# Minibinder design against bis(5'-nucleosyl)-tetraphosphatase

The target was bis(5'-nucleosyl)-tetraphosphatase (asymmetrical) from unclassified Eubacteriales.

Target sequence: MKYEKSCGAVIYRHNEDKIEYLLVFNKKAGANGHWGFPKGHKEGTENEYETAQREIFEEIGISVVFCGNTRAVTTYSPKEGIKKDAVYFLATPKSGQEIKLQHSEIAEYSWCSPEKARILLTYDAPVLDKIEKSM

Starting minibinder: QTVRAYPDKPKPFREAVLEFVRRLTRDLRVEVEVPLMAEDFPSAGPGEVLAVVKVFNERGEAVAAIQRFVLPELEEVREVVREAVEEVRRRQ

Modelled complex:
Amino acid sequence: MKYEKSCGAVIYRHNEDKIEYLLVFNKKAGANGHWGFPKGHKEGTENEYETAQREIFEEIGISVVFCGNTRAVTTYSPKEGIKKDAVYFLATPKSGQEIKLQHSEIAEYSWCSPEKARILLTYDAPVLDKIEKSM
Amino acid sequence: QTVRAYPDKPKPFREAVLEFVRRLTRDLRVEVEVPLMAEDFPSAGPGEVLAVVKVFNERGEAVAAIQRFVLPELEEVREVVREAVEEVRRRQ
Repeated sequence: MKYEKSCGAVIYRHNEDKIEYLLVFNKKAGANGHWGFPKGHKEGTENEYETAQREIFEEIGISVVFCGNTRAVTTYSPKEGIKKDAVYFLATPKSGQEIKLQHSEIAEYSWCSPEKARILLTYDAPVLDKIEKSM
Repeated sequence: QTVRAYPDKPKPFREAVLEFVRRLTRDLRVEVEVPLMAEDFPSAGPGEVLAVVKVFNERGEAVAAIQRFVLPELEEVREVVREAVEEVRRRQ
């Protein structure tokens, strides 16, 4: 049994008093891709926050401010013999930034209402439920 | 079994997808979303919508998911559903 960990963030903003979440589309070969929260594999001696910040910057070109101690984890098996934790922190983007996608991995992004986010999220939908309880 | 379509999809379309899911599996819960009022997705081809298919096991855990830009036609949606369920069957 192999164990993997990825770290990322539920990034939100207010748009006219309504909450929006930042989702990204990881377009893979062929037509199959997934909307989800930005995340990536832990590397070296990074802690979870360092991984999340690095991956967010690499994938979408922005830095974030993590909100309190809000943390949610979802665990799944991407293939037989592997267990994976995806760890997400609640965050807001720092001001004055433009999103710049890492197009080799991310095809597009969308600021989503909570309802739209729940339609688009697949494996990560329970993460949003957990995060929203702490908000 | 759950099939959700946006309000503009005709009832026969939703029922046909649901009937197909019921024939395909008894023990997996499949959610199908096909937004008729598709949001403008730059990655979509002309006339395509995003079909979202999620498969859950009996414990409510997501075990497969496919998101695909398809034409808003019954056979396109059925193919995505079939693929998602078959992926789960291959892993078992």

All structures and outcomes described here were computed, and none was measured.

## F41N + V63L

The first candidate, F41N + V63L, was predicted to bind more weakly than the starting design. The binder's F41, in a loop, had rested against the target's W35, while V63, on strand 4, only grazed the target's Y123. A small, polar asparagine would poorly replace a ring beside tryptophan, but the candidate could not be placed reliably on the target, and neither swap was tested alone.

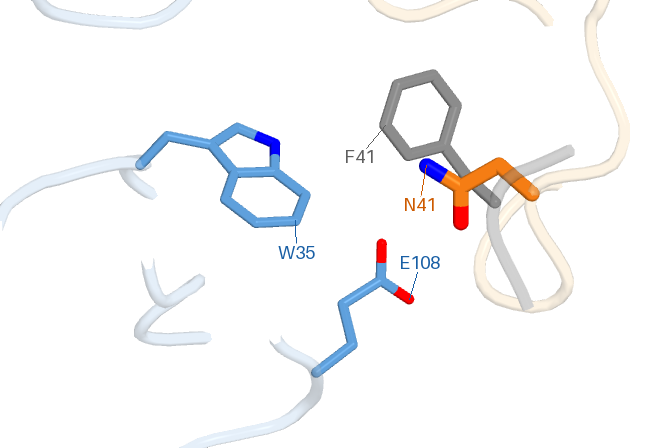
F41N near the target's W35 and E108, with the variant overlaid on the earlier pose; in all close-ups the old side chain is gray, the new one orange and the target's residues blue. Each close-up shows one of several predicted models, with close polar atoms joined by dashes; some don't hold up in repeat predictions, and the text doesn't count them.

## E39R

E39R also weakened predicted binding. The binder's loop residue E39 had formed a salt bridge with the target's K116. Arginine reversed the charge, and repulsion from that lysine was a likely cause, although the modelled complex was too uncertain to show it.

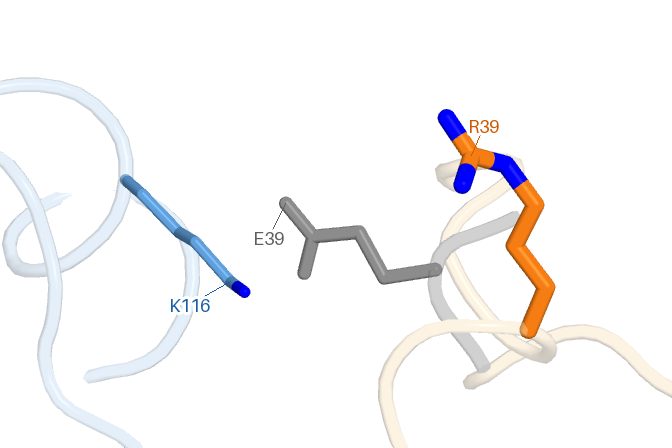
E39R with the target's K116.

## E39F + R91E

The calculation disfavored E39F + R91E, which likewise gave no dependable binding arrangement. Phenylalanine had no charge to offer the target's K116. The binder's R91, on helix 2, had only skimmed the target's S77 and P78, so losing the acid at 39 seemed the likelier cause. The starting design remained the current lead.

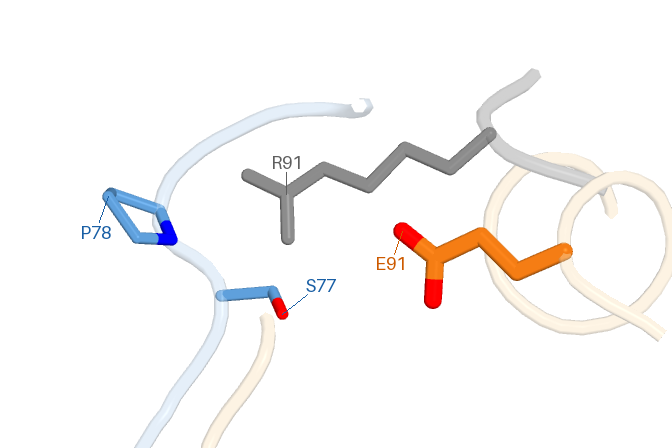
R91E near the target's S77 and P78, with the variant overlaid on the earlier pose.

## S43F + R91S

With S43F + R91S, predicted binding was essentially unchanged, and the swaps were not kept. The binder's loop residue S43 had hydrogen-bonded to the target's E108 through both backbone and side chain. Phenylalanine gave up those bonds and lay against the target's F25 and A107, perhaps an even trade of polar for nonpolar contact. S91 made no lasting contact.

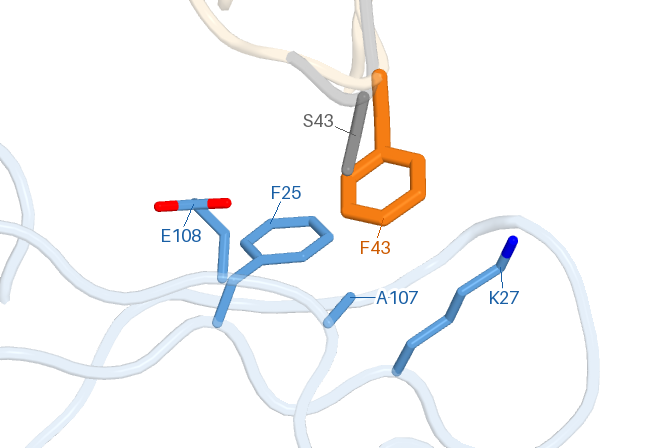
S43F among the target's F25, K27, A107 and E108.

## F20Y + F69Y

Predicted binding was stronger with F20Y + F69Y, which became the current lead. On the binder's strand 4, Y69 kept the old ring's contact with the target's F25 and added a hydrogen bond to its E108. Position 20, on helix 1, stayed clear of the target. The added hydroxyl at 69 was thus the more plausible contributor, though it was not tested separately.

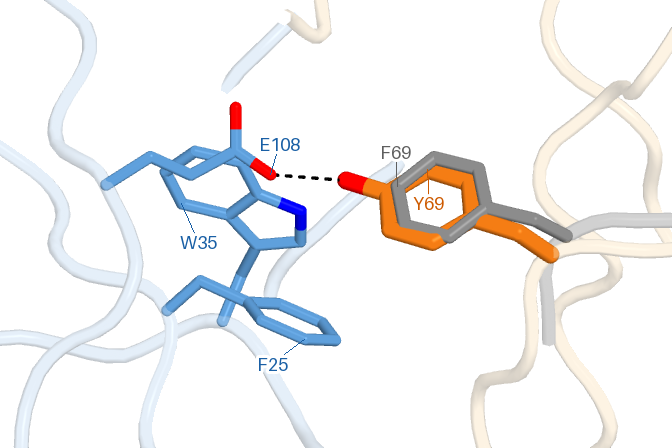
F69Y with the target's F25, W35 and E108.

## A62P

A62P was predicted to strengthen binding and was carried forward. Both alanine and proline in this binder loop sat against the target's Y123. Proline restricts the backbone and stacks well on aromatic rings, either of which could have helped. Elsewhere, the binder's A65 and E87 gained polar contacts with the target's K28, and its E83 with the target's N32, while Y69 slipped off the target's F25.

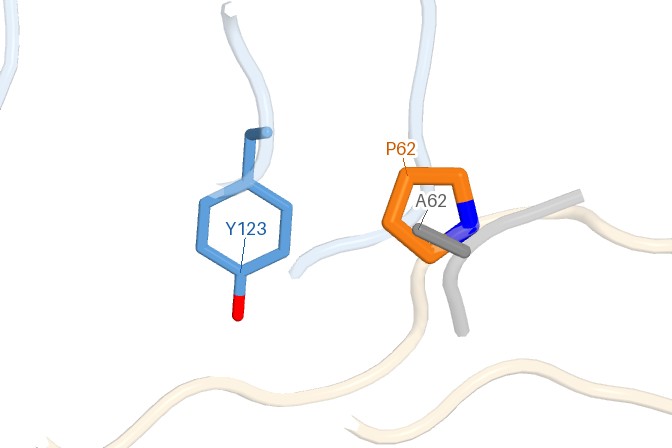
A62P beside the target's Y123.

## Q92N

Q92N reduced predicted binding relative to the current lead. The binder's last residue had only brushed the target's E80, and the shorter asparagine made no persistent contact. The binder's A65 also lost its contacts with the target's K28 and Y123. How so peripheral a swap produced the decline was unclear.

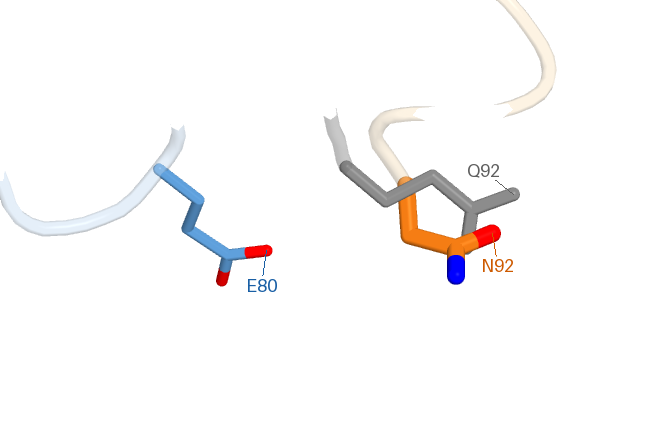
Q92N near the target's E80.

## L18A + P35V

The calculation favored L18A + P35V, and the pair joined the current lead. Position 35, on the binder's strand 2, contacted the target's I119 before and after, whereas position 18, on helix 1, was away from the interface. Valine suits a strand better than proline does and may have steadied this segment. Nearby, the binder's E39 regained its salt bridge to the target's K116, which the previous lead had lacked. The share due to each swap was unknown.

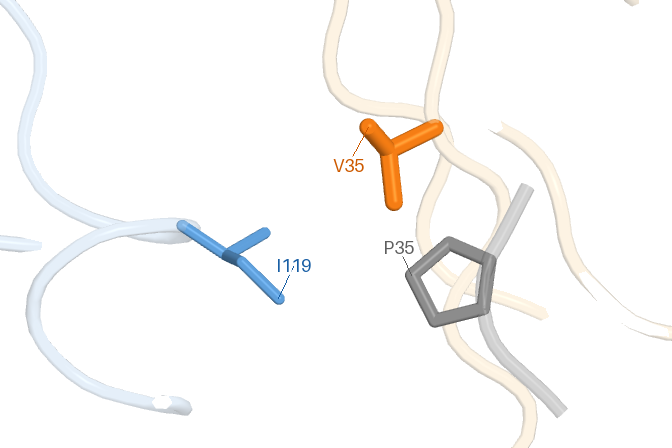
P35V beside the target's I119, with the old binder overlaid on the new pose.

## P42K + V52I

P42K + V52I improved predicted binding, and both were retained. On the binder's strand 3, V52 had hardly reached the target's I119, but the larger isoleucine nestled against I119 and L120. In the binder's loop, K42 kept proline's contact with the target's E108 and added a backbone hydrogen bond to it, plausibly because lysine has the backbone NH that proline lacks. Either swap could have helped, even as the binder's Y69 lost its own bond to that glutamate.

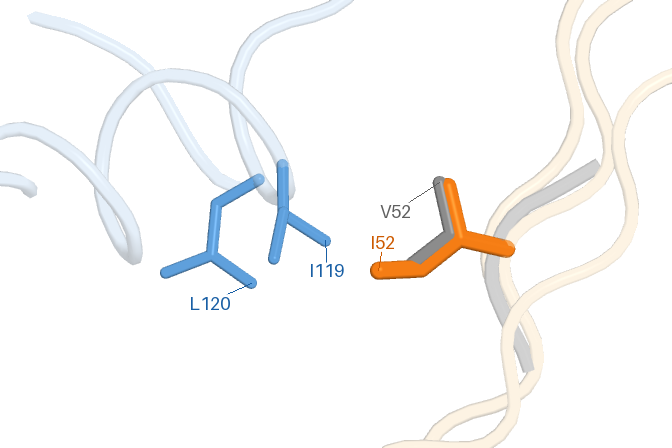
V52I with the target's I119 and L120.

## E39L + P62Y

Predicted binding was weaker for E39L + P62Y, so the current lead stood. The binder's L39 still touched the target's K116 but could not form the salt bridge. Y62 kept contact with the target's Y123, lay against T122 and hydrogen-bonded to the T122 backbone. Those additions apparently did not make up for losing the acid, the proline or both.

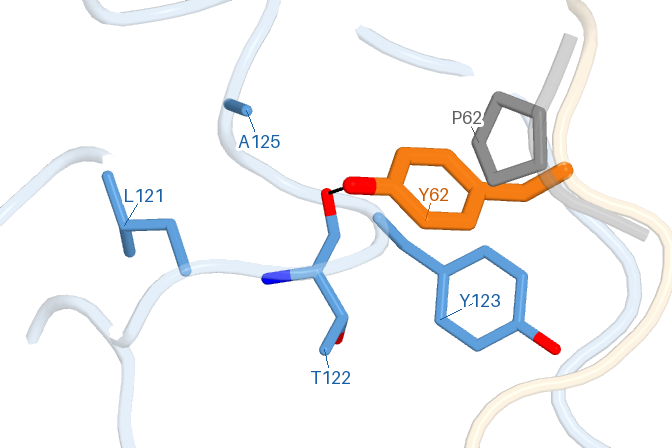
P62Y with the target's L121, T122, Y123 and A125.

## P62N + Q67N

P62N + Q67N was predicted to weaken binding greatly and was dropped. From strand 4, the binder's Q67 had leaned on the target's H34 and hydrogen-bonded to the backbones of W35 and L120. Asparagine, one carbon shorter, kept the L120 bond and found T122 but no longer reached H34 or W35. The binder's Y69 also lost a hydrogen bond to the target's W35.

The binder's N62 stayed against the target's Y123 and bonded to the T122 backbone. Glutamine's reach probably mattered, but the simultaneous loss of proline could also have contributed.

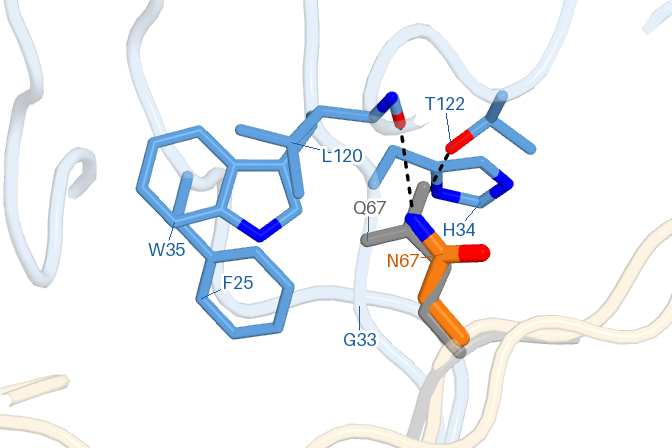
Q67N among the target's F25, G33, H34, W35, L120 and T122.

## K11Y + A64H

K11Y + A64H gave stronger predicted binding and became the current lead. The binder's loop position 11 remained off the interface, and H64, on strand 4, only grazed the target's T122 and Y123, much as alanine had grazed Y123. These contacts did not explain the gain. The effect may have been indirect, since the binder's Y6, on strand 1, now settled against the target's E115, K116 and I119.

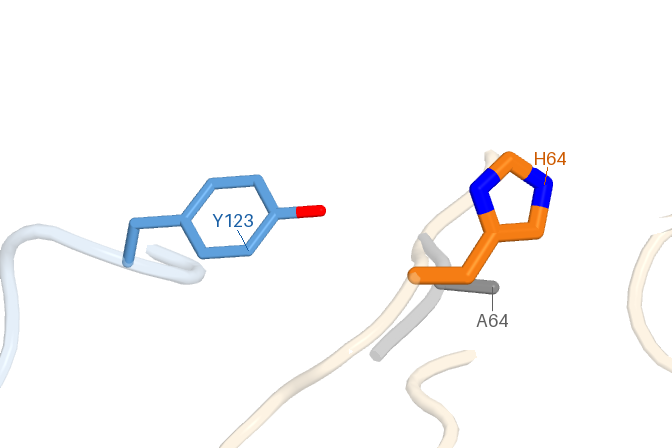
A64H near the target's Y123.

## E39L + R90W

Predicted binding fell sharply with E39L + R90W, and neither swap was kept. Leucine again touched the target's K116 without pairing with its charge, and the binder's Y6 came away from the target's E115 and K116. Position 90, on helix 2, had no stable contact before or after. The result fitted a need for the acid at 39, although tryptophan might have added an indirect cost.

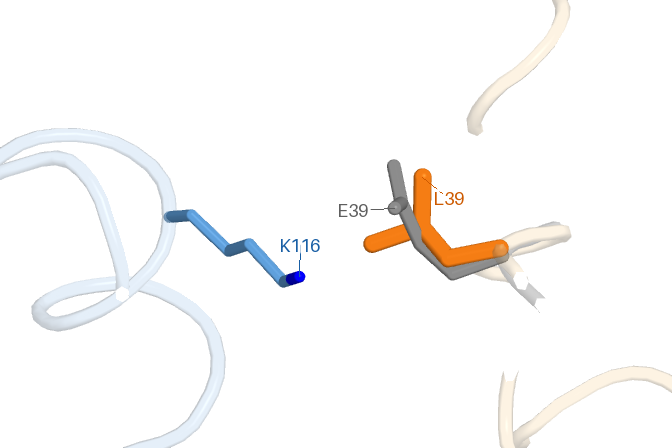
E39L beside the target's K116.

## R4Q + Y6L

R4Q + Y6L, both on the binder's strand 1, was disfavored by the calculation and set aside. Y6 had covered the target's E115, K116 and I119, and R4 had lightly touched I119. Neither replacement held on to the target. Losing tyrosine's broad ring, which can lie along the aliphatic stems of charged residues, was the likelier cause.

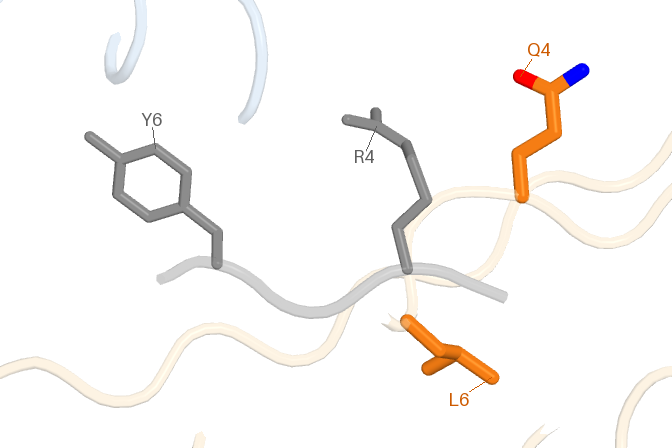
Y6L and R4Q, with the old binder overlaid on the new pose and no target residue close enough to be drawn.

## M37F + K54R

M37F + K54R lowered predicted binding and was not adopted. On the binder's strand 2, phenylalanine touched the same target residues as methionine: K116, I119 and L120. On strand 3, K54 had hydrogen-bonded to the backbone of the target's R118, I119 and L121, near a helix end where exposed carbonyls suit a positive charge. Arginine exchanged the R118 bond for one to T122 and lay against T122 and Y123. Meanwhile, the binder's Y6 and V35 lost contacts with that helix, so the bulkier pair may have shifted the fit.

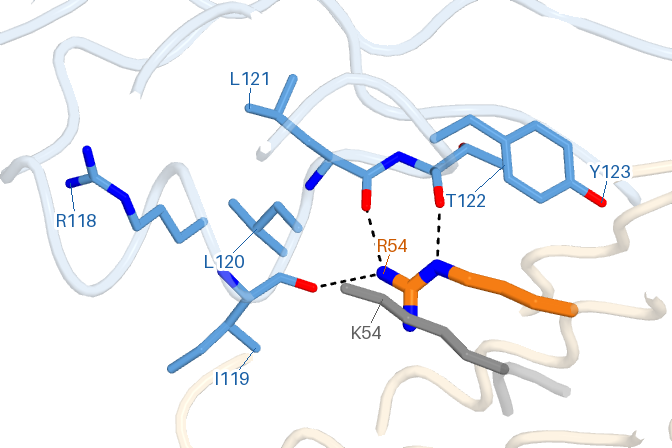
K54R with the target's R118, I119, L120, L121, T122 and Y123.

## M37F + R59E

M37F + R59E left predicted binding about the same, and the current lead stayed. The binder's F37 again met the target's K116, I119 and L120, and loop position 59 remained out of contact. The binder's Y6 lost the target's E115 and K116, while F41 and I52 gained its L120. Phenylalanine thus seemed tolerated at 37, which pointed to K54R as the costlier swap in the previous candidate, unless R59E masked a penalty here.

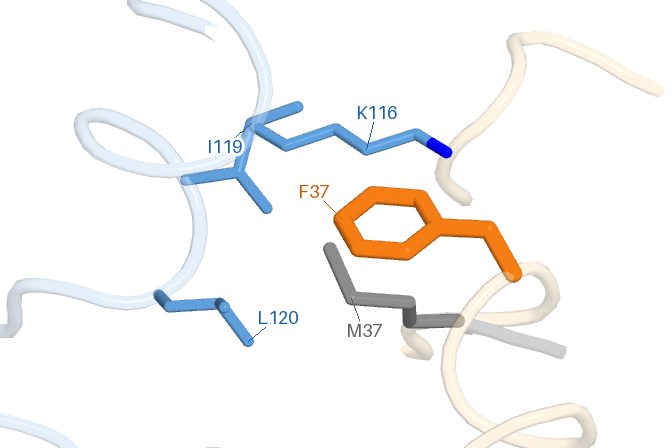
M37F against the target's K116, I119 and L120.

## L50V

L50V was predicted to weaken binding and was not kept. The binder's L50, on strand 3, had lain just within reach of the target's W35 and L120, and the shorter valine made no sustained contact. Leucine may have filled the edge of this hydrophobic patch or supported neighboring binder residues, but such faint contacts explained the result only in part.

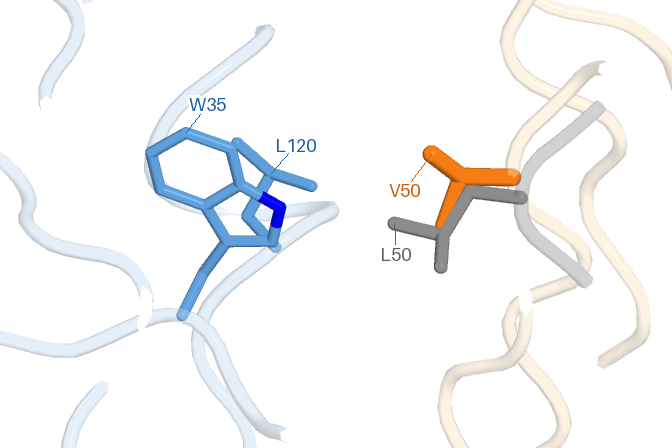
L50V near the target's W35 and L120.

## The final design

The best design overall came from the K11Y + A64H candidate and carried K11Y + L18A + F20Y + P35V + P42K + V52I + A62P + A64H + F69Y. Its predicted binding was far stronger than that of the starting design, and its interface was modelled with confidence.

Final sequence: QTVRAYPDKPYPFREAVAEYVRRLTRDLRVEVEVVLMAEDFKSAGPGEVLAIVKVFNERGEPVHAIQRYVLPELEEVREVVREAVEEVRRRQ

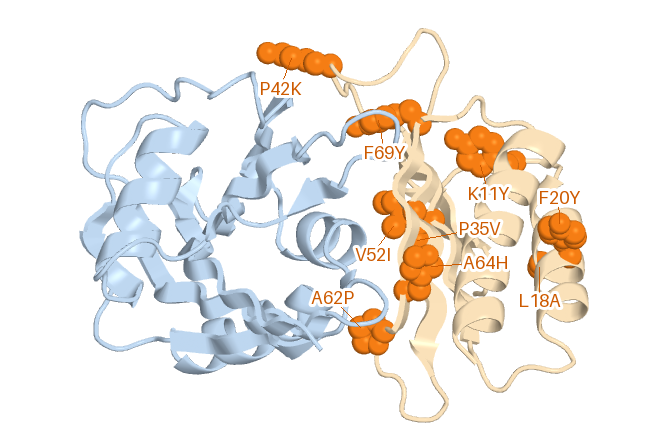
The whole final complex, with the target pale blue, the binder pale orange and the side chains that differ from the start as orange spheres.

## What this target wants from a binder

Along the target's helical stretch from E115 to L120, the predictions favored hydrophobic cover from the binder: tyrosine at 6, valine at 35, methionine or possibly phenylalanine at 37, and isoleucine at 52, with leucine retained at 50. They also favored an acid at 39 to pair with the target's K116, lysine at 54 to meet the backbone at the helix end, and proline at 62 against the target's T122 and Y123.

On the target's strands, the favored design placed binder aromatics at 41 and 69 beside W35 and F25, with the hydroxyl of Y69 available for hydrogen bonding. The binder's backbone at 42 and 43 engaged the target's E108, and glutamine at 67 was long enough to bridge the target's W35 and L120 backbones.

The calculations argued against a positive or nonpolar residue at binder position 39, shorter side chains at 6, 41, 50, 67 and 92, replacing the proline at 62, and probably arginine at 54. Only E39R, A62P, Q92N and L50V were tested singly, so the other preferences remained inferences from paired swaps and modelled contacts.